Designing a minibinder against an FBP domain-containing protein

The target is an FBP domain-containing protein from Leekyejoonella antrihumi, or possibly one domain of it. Its site combines exposed strands, an adjoining loop and the edges of nearby helices, with hydrophobic side chains among several arginines.

Target sequence: MIPLSENMIRDSFINATRGQTKRAELPDLSAPDWSSLDYFGWPDARRPLLAYVAMEIDDELVCVLLRKPESTSRRRILCAWCQDVHEGDSATFYVAPRAGASGRQGNTIGTVICSDFRCSANARRAPKITEMNSTDDAERQFWINLRVAELRDRSTRFIRQLMRD

The starting binder, 87 residues long: QEITVSNPKARERLERLLEALEELAADGSITVLEQWIETFPFPDGTAVAFAFAFRFADDDDEYQAAIVLSDDAEDVDLAEHIERYRR

Computed backbone of the complex, before any changes:
């Protein structure tokens, strides 16, 4: 994805109040390898139950506010976006208000995302032997390309559902 | 364990989810370890989700799932959802 600036992020929120947008804590935007990301997600450093995701939809930047439960779990959770059950790591159940009047009426949708928002890296990992037993680099790359395409489809579908449904 | 939700549509969805979960446990596919309601406060209301922890019969790992109970949420096929955890 393209590198993001603070103004781009703050101007692209679709499901947050003006106050929430202003108060959102942003990370170091010079740190990410933007070209390797299908989306950019981060927790709020000051508000530990809040997180954010920014994504390009039809060449437009969209940013959404997410909330997680207070409870923590060491149980394994299936990420709905990269479709991976991480060993030693957790995915987090997030709830997002819908955009517009529907969200102001209290309507929300939920999803499970990797807690550290590493779905792009997970989609690009080498296949396990149980997933693909091939030494051909082209076959392995094709498998990775399919996982990345599916990640983009699932994450985009969630954002479109949140925008208008 | 009694789980209570005040919204009628969310309650109906919860009841269907509880029935499906009981059926999966009864046929031995999974063991249900825990179930509860998660609440998520927002300025314009409170979102609720049904959450549960489970184990497959032949797997020592514990898994967790959650399903939003909002009015306009899509119905979830719980058996299909749980099967996605198998790899």
């Amino acid at each position: 994805m393209i590198p993001l600036s603070e103004n781009m992020i703050r101007d692209s929120f679709i499901n947050a109040t003006r106050g929430q947008t202003k108060r959102a804590e942003l990370p170091d935007l010079s740190a990410p390898d933007w070209s390797s990301l299908d989306y950019f997600g981060w927790p709020d450093a000051r508000r530990p139950l809040l997180a954010y995701v920014a994504m390009e939809i039809d060449d437009e930047l969209v940013c959404v506010l997410l909330r997680k439960p207070e409870s923590t779990s060491r149980r394994r959770i299936l990420c709905a976006w990269c479709q991976d059950v991480h060993e030693g790591d957790s995915a987090t159940f997030y709830v997002a208000p819908r955009a517009g009047a529907s969200g102001r009426q209290g309507n929300t949708i939920g999803t499970v995302i990797c807690s550290d928002f590493r779905c792009s890296a997970n989609a690009r990992r080498a296949p396990k032997i149980t997933e693909m037993n091939s030494t051909d680099d082209a076959e392995r790359q094709f498998w990775i390309n399919l996982r990345v395409a599916e990640l983009r489809d699932r994450s985009t579908r969630f954002i479109r559902q949140l925008m208008r449904d | 364990q009694e789980i209570t939700v005040s919204n009628p549509k969310a309650r109906e969805r919860l009841e269907r989810l509880l029935e499906a979960l009981e059926e999966l446990a009864a046929d031995g596919s999974i063991t249900v370890l825990e179930q509860w309601i998660e609440t998520f406060p927002f300025p314009d209301g409170t979102a609720v989700a049904f959450a549960f922890a489970f184990r497959f019969a032949d797997d020592d790992d514990e898994y967790q799932a959650a399903i939003v109970l909002s009015d306009d949420a899509e119905d979830v096929d719980l058996a299909e959802h749980i099967e996605r955890y198998r790899r």

All structures here are computed, and each change in binding reflects how a model rates the predicted interface, not a measurement. Every variant is made from the best design so far, the baseline, and compared with it. Replacements are always in the binder.

The first variant changes Pro41 to Glu and Ser70 to Lys. Pro41, in the first strand, rests against target Arg67 and hydrogen-bonds to it through the backbone, while loop residue Ser70 grazes target Thr108. Predicted binding is much weaker. The model finds no reliable pose, so the two effects cannot be separated.

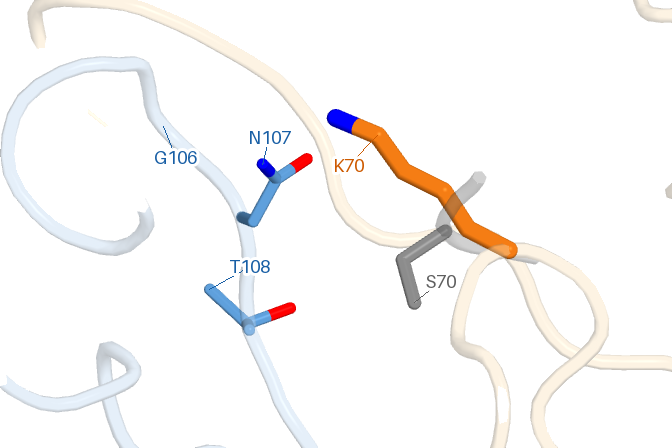
Ser70 to Lys near target Gly106, Asn107 and Thr108, with the old side chain gray, the new one orange and target residues blue. These views use one predicted model apiece and draw its polar contacts as dashes; some don't hold up in repeat predictions, and the text doesn't count them.

Next come Phe40 to Tyr and Gln64 to Val. Phe40 lies against the target's Arg67, Lys68, Pro69, Phe93 and Val95. Gln64, in the third strand, hydrogen-bonds to target Ser73, touches Arg75 and pairs backbones with Arg76. This variant is predicted to bind more weakly. Its placement is uncertain; a hydroxyl on greasy surface or the loss of the glutamine amide could be responsible.

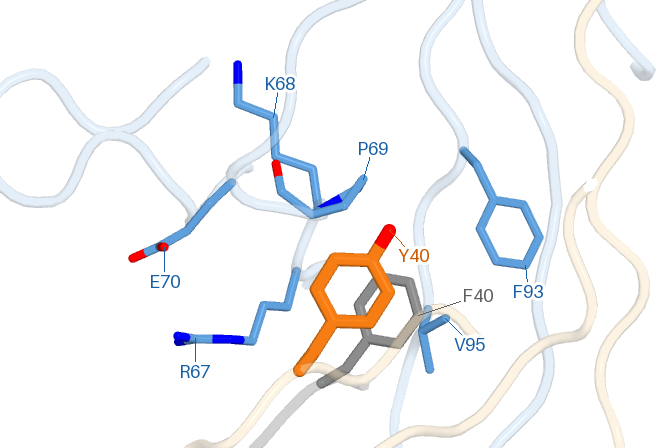
Phe40 to Tyr, overlaid on the earlier pose, near target Arg67, Pro69, Phe93 and Val95.

Tyr85, in the second helix, covers target Ile77 and Leu78. With Tyr85 to Leu, the binder is predicted to bind much more weakly, and no dependable pose emerges. Leucine is still hydrophobic, so the patch may need the breadth of a ring.

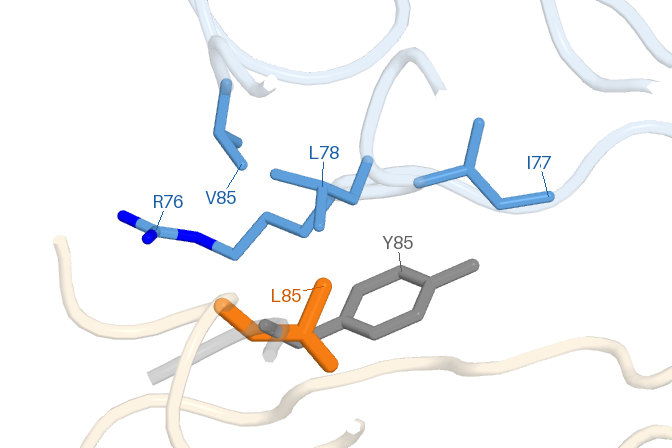
Tyr85 to Leu beside target Ile77, Leu78 and Val85.

Glu38 to Val is paired with Gln64 to Thr. Glu38, in the first strand, leans on target Pro69 and hydrogen-bonds to Ser71, much as Gln64 does to Ser73. The prediction is weaker binding, with the pose unresolved. Short, branched side chains may be unable to reach these serines.

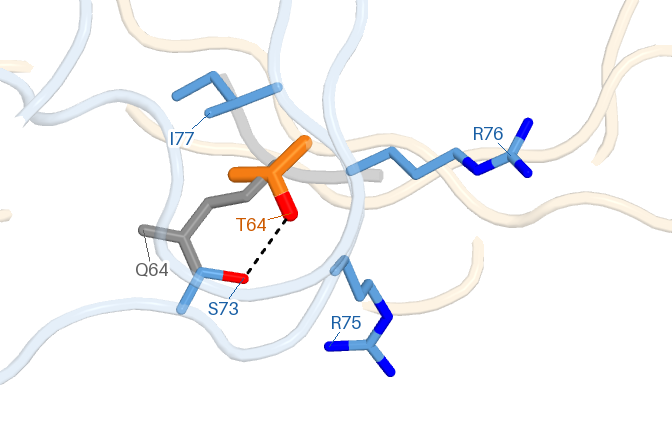
Gln64 to Thr near target Ser73, Arg75 and Arg76.

Loop residue Glu62 forms a salt bridge with target Arg75 and a backbone hydrogen bond with Arg76. Changing Glu62 to Ala gives a variant predicted to bind more weakly, again without a trustworthy pose. Alanine can still pair its backbone, so the missing charge is the likelier cause.

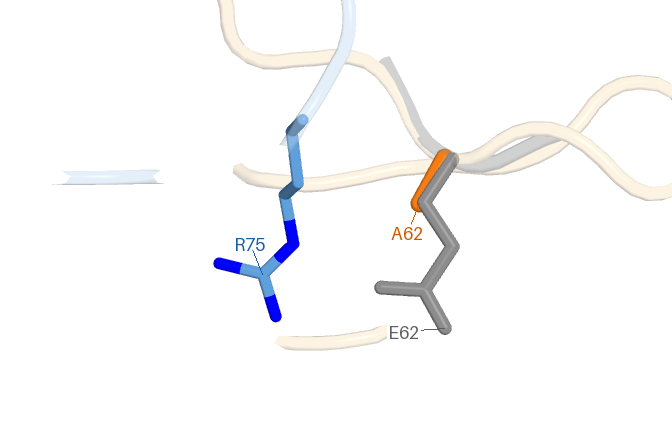
Glu62 to Ala, overlaid on the earlier pose, beside target Arg75.

The next replacements are Phe40 to Met, at the ring over target Phe93 and Val95, and Ala53 to Gly, where the second strand touches target Arg75. Together they are predicted to bind more tightly, and both enter the baseline. Met40 touches target Arg67 and Val95, and Gly53 only brushes Arg75. Binder Val48 now reaches Phe93 and Val95, and binder Glu34 lies against Arg75, although Pro41 loses its hydrogen bond. Smaller side chains may let the sheet settle differently, but neither can be credited alone.

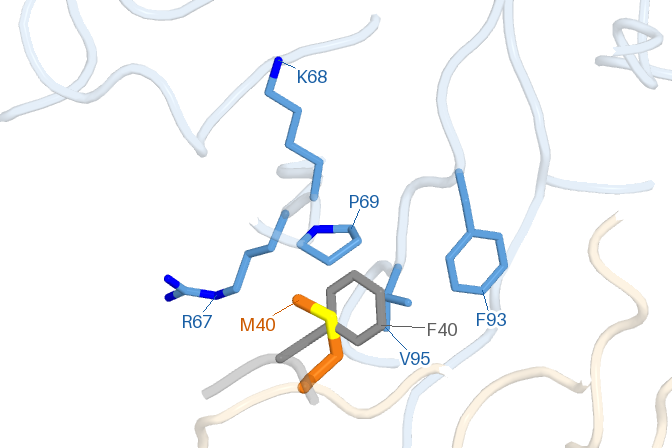
Phe40 to Met among target Arg67, Pro69, Phe93 and Val95.

Asp72 to His comes with Tyr85 to Met. Loop residue Asp72 makes a salt bridge with target Arg98 and contacts Gln161, and Tyr85 now covers target Ile77, Leu78 and Val85. Binding is predicted to be far weaker, and the model cannot place the binder with confidence. Removing either the charge or the ring could explain it.

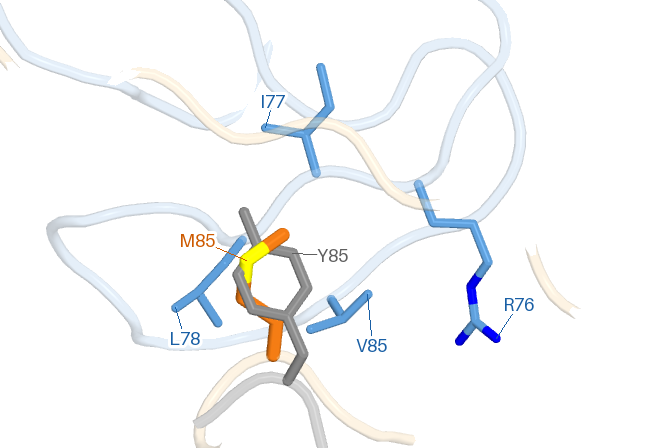
Tyr85 to Met, overlaid on the earlier pose, near target Ile77, Leu78 and Val85.

Ala66, in the third strand, touches target Phe93. Ala66 to Ile leaves predicted binding about the same and is not kept. Isoleucine also reaches target Ile77 and Val112, so there is evidently room, but the extra contact brings no clear gain.

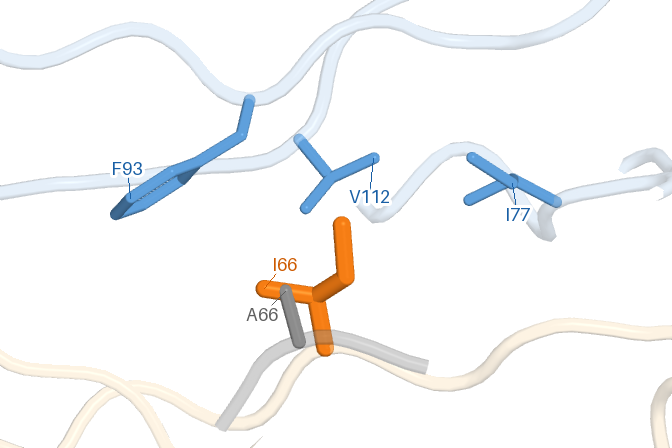
Ala66 to Ile facing target Ile77, Phe93 and Val112.

Another variant combines Glu34 to Asp with Tyr63 to Pro. Glu34, in the first strand, is salt-bridged to target Arg75; Tyr63, in the third, hydrogen-bonds to target Arg76 and lies against it and Val85. The pair is predicted to bind much more weakly. The pose changes, and neither new residue holds a contact. Aspartate may fall short of the arginine, and proline may distort the strand.

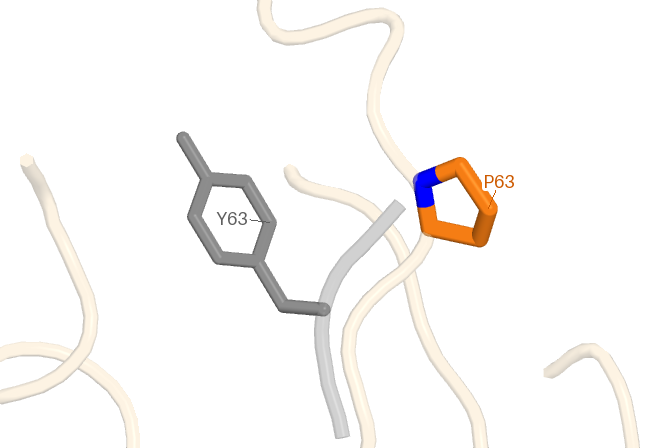
Tyr63 to Pro, with the old binder overlaid on the new pose and no target residue close enough to draw.

Asp71 sits in a binder loop with no persistent target contact. For Asp71 to Asn, predicted binding weakens. The asparagine skims target Asn107. Binder Glu38 regains target Pro69 and Ser71 and Met40 gains Phe93, while Val48 leaves Phe93 and Val95. These mixed shifts offer no clear explanation.

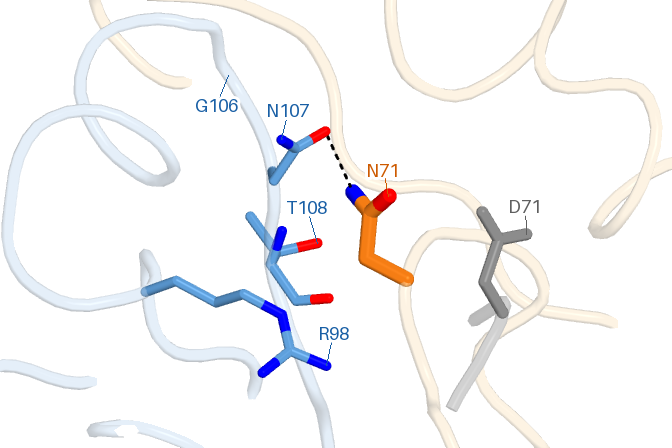
Asp71 to Asn near target Arg98, Asn107 and Thr108.

Ala66 to Ile and Asp71 to Asn are then made together, the alanine having touched target Phe93 and the aspartate nothing consistently. The combination is predicted to bind more tightly and becomes the baseline. Ile66 meets target Phe93 and Val112, while Asn71 has no lasting partner. Neither helped alone, and the contacts do not show why they help together.

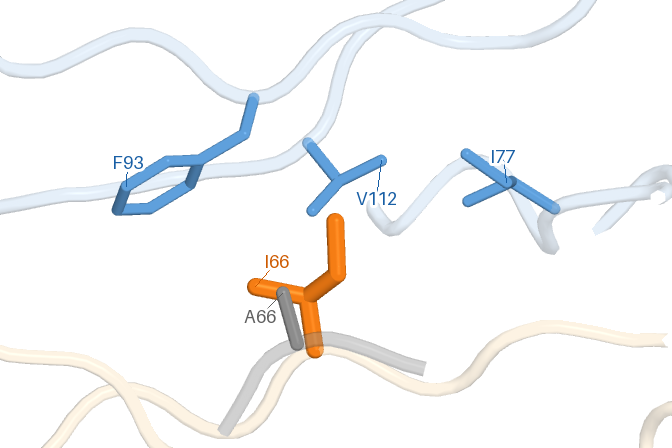
Ala66 to Ile near target Ile77, Phe93 and Val112.

Ala73 to Asp alters a loop residue that just reaches target Gln161. Predicted binding is essentially unchanged, so the baseline stands. Asp73 hydrogen-bonds to Gln161, and binder Asn71 picks up target Ile109 and Gly110. Such polar bonds may do little more than replace bonds to water.

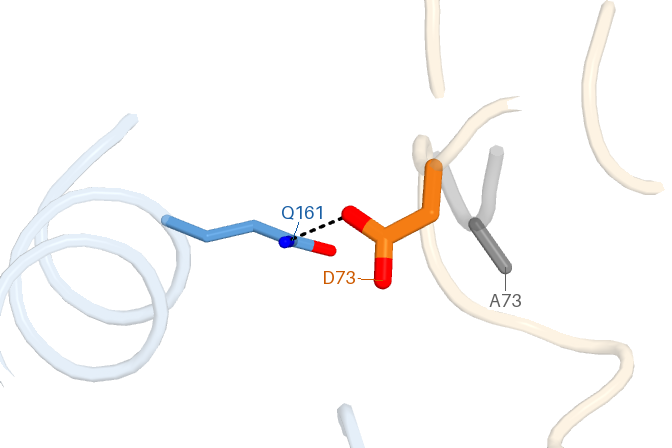
Ala73 to Asp beside target Gln161.

Gln64 to Leu and Ile66 to Leu follow. Gln64 bonds to target Ser73 and touches Arg75 and Ile77, and Ile66 contacts target Phe93 and Val112. The result is predicted to bind far more weakly. Leu64 keeps the packing and backbone pairing but loses Ser73, and Leu66 loses Val112. Either loss may contribute.

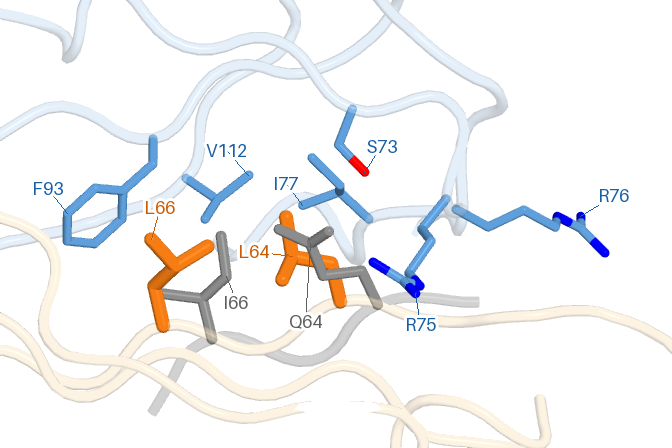
Gln64 to Leu and Ile66 to Leu near target Ser73, Arg75, Phe93 and Val112.

Met40 now touches target Arg67, Lys68, Pro69 and Val95. After Met40 to Tyr, the binder is predicted to bind more weakly. Tyrosine trades Arg67 for Phe93, and binder Ile66 loses target Val112. Both tyrosine variants have lost ground, suggesting that a rigid ring tipped with a hydroxyl fits poorly here.

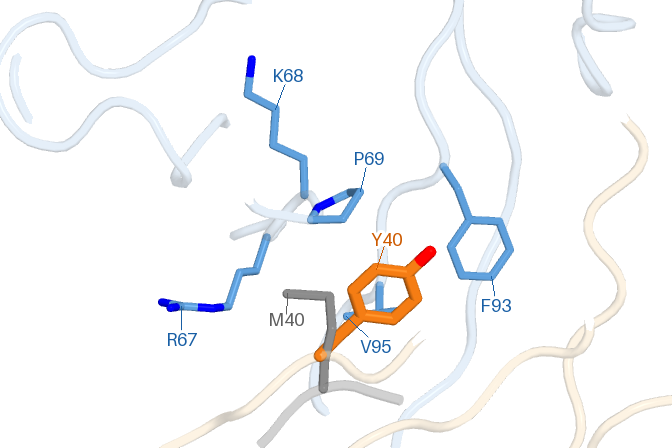
Met40 to Tyr among target Arg67, Pro69, Phe93 and Val95.

Pro41 to Asp accompanies Gln64 to Leu. Pro41 by now only grazes target Arg67, while Gln64 still bonds to target Ser73. Weaker binding is predicted. Asp41 finds no stable partner despite the nearby arginine, Leu64 again lacks the serine bond, and binder Ile66 slips off target Val112. The recurring loss hints that the amide matters, though position 64 is never changed alone.

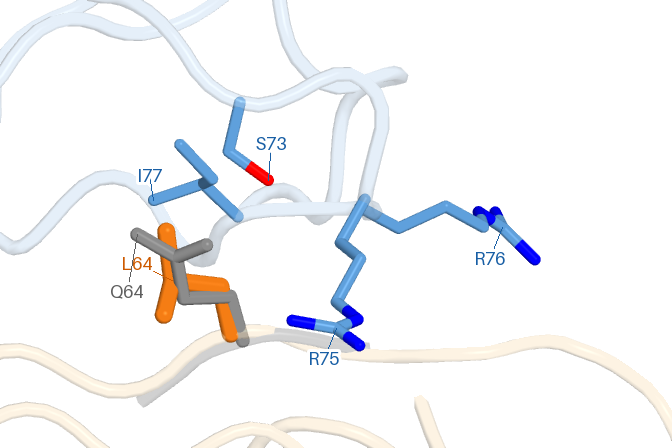
Gln64 to Leu near target Ser73, Arg75 and Ile77.

Glu62 to Gln and Tyr63 to Arg change the neighbors that hold target Arg75 by a salt bridge and Arg76 and Val85 by packing. This variant is predicted to bind much more weakly. In an altered pose, Gln62 brushes target Leu78 and Gln83, and Arg63 touches Gln83 close to target Arg154. Removing a negative charge and adding a positive one probably suits this basic surface badly.

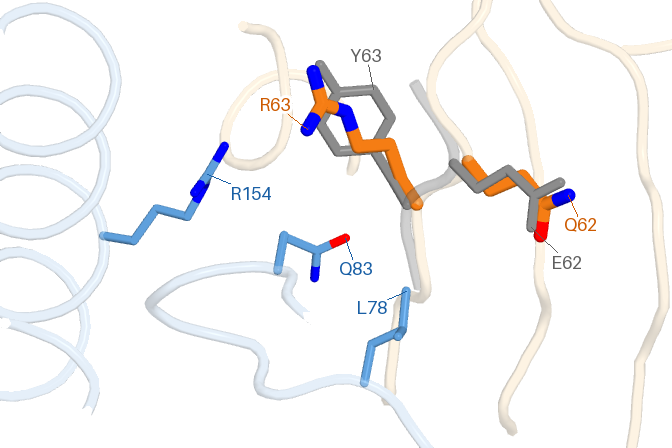
Glu62 to Gln and Tyr63 to Arg near target Leu78, Gln83 and Arg154, with the old binder overlaid on the new pose.

Val68, in the binder's third strand, rests on target Gly110. With Val68 to Asp, the design is predicted to bind more tightly, and the replacement is kept. Asp68 touches target Phe93 and Gly110 and hydrogen-bonds to the glycine's backbone. Binder Glu38 recovers target Pro69 and Ser71, and Met40 trades Arg67 and Lys68 for Phe93, while Tyr63 loses its bond to Arg76. Glycine leaves its backbone accessible, which probably lets a short carboxylate make a bond that valine cannot.

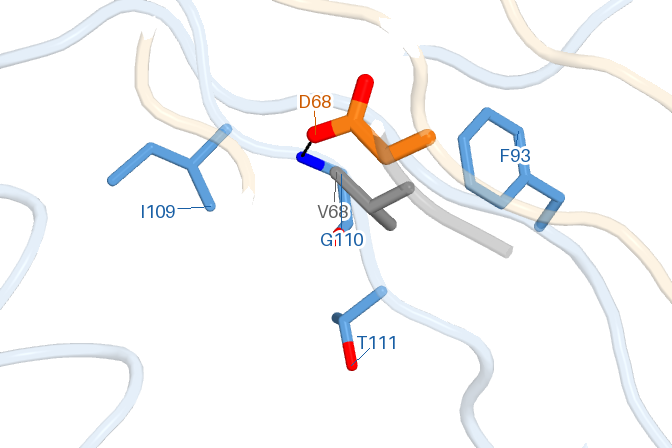
Val68 to Asp beside target Phe93, Ile109 and Gly110.

That variant is the best overall, with a confidently modelled interface, and is predicted to bind much more tightly than the start. It carries Phe40 to Met, Ala53 to Gly, Ala66 to Ile, Val68 to Asp and Asp71 to Asn.

Final sequence: QEITVSNPKARERLERLLEALEELAADGSITVLEQWIETMPFPDGTAVAFAFGFRFADDDDEYQAIIDLSNDAEDVDLAEHIERYRR

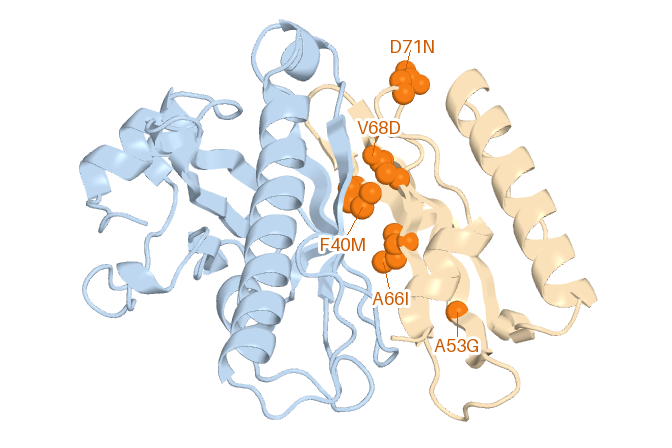
The final complex, with the target pale blue, the binder pale orange and side chains that differ from the start as orange spheres.

The predictions favor a binder that covers target Phe93 and Val95 with nonpolar side chains, here Met40, Phe42, Ala47, Ala49 and Ile66, and lays Tyr85 across target Ile77, Leu78 and Val85. Around these patches, acids meet the target's arginines: Glu34 and Glu62 at Arg75, Asp61 at Arg76, Asp72 at Arg98 and Glu74 at Arg157. Binder residues 62 and 64 pair backbones with target Arg76, and Tyr63 lies against it. Long polar side chains at binder positions 38 and 64 reach target Ser71 and Ser73, and aspartate at 68 bonds to the backbone of target Gly110.

The predictions disfavor tyrosine at binder position 40, leucine at 85 and loss of the charge at 62. On the less certain evidence of paired replacements, they also argue against proline or arginine at 63, acids at 41, and nonpolar or short side chains at 64.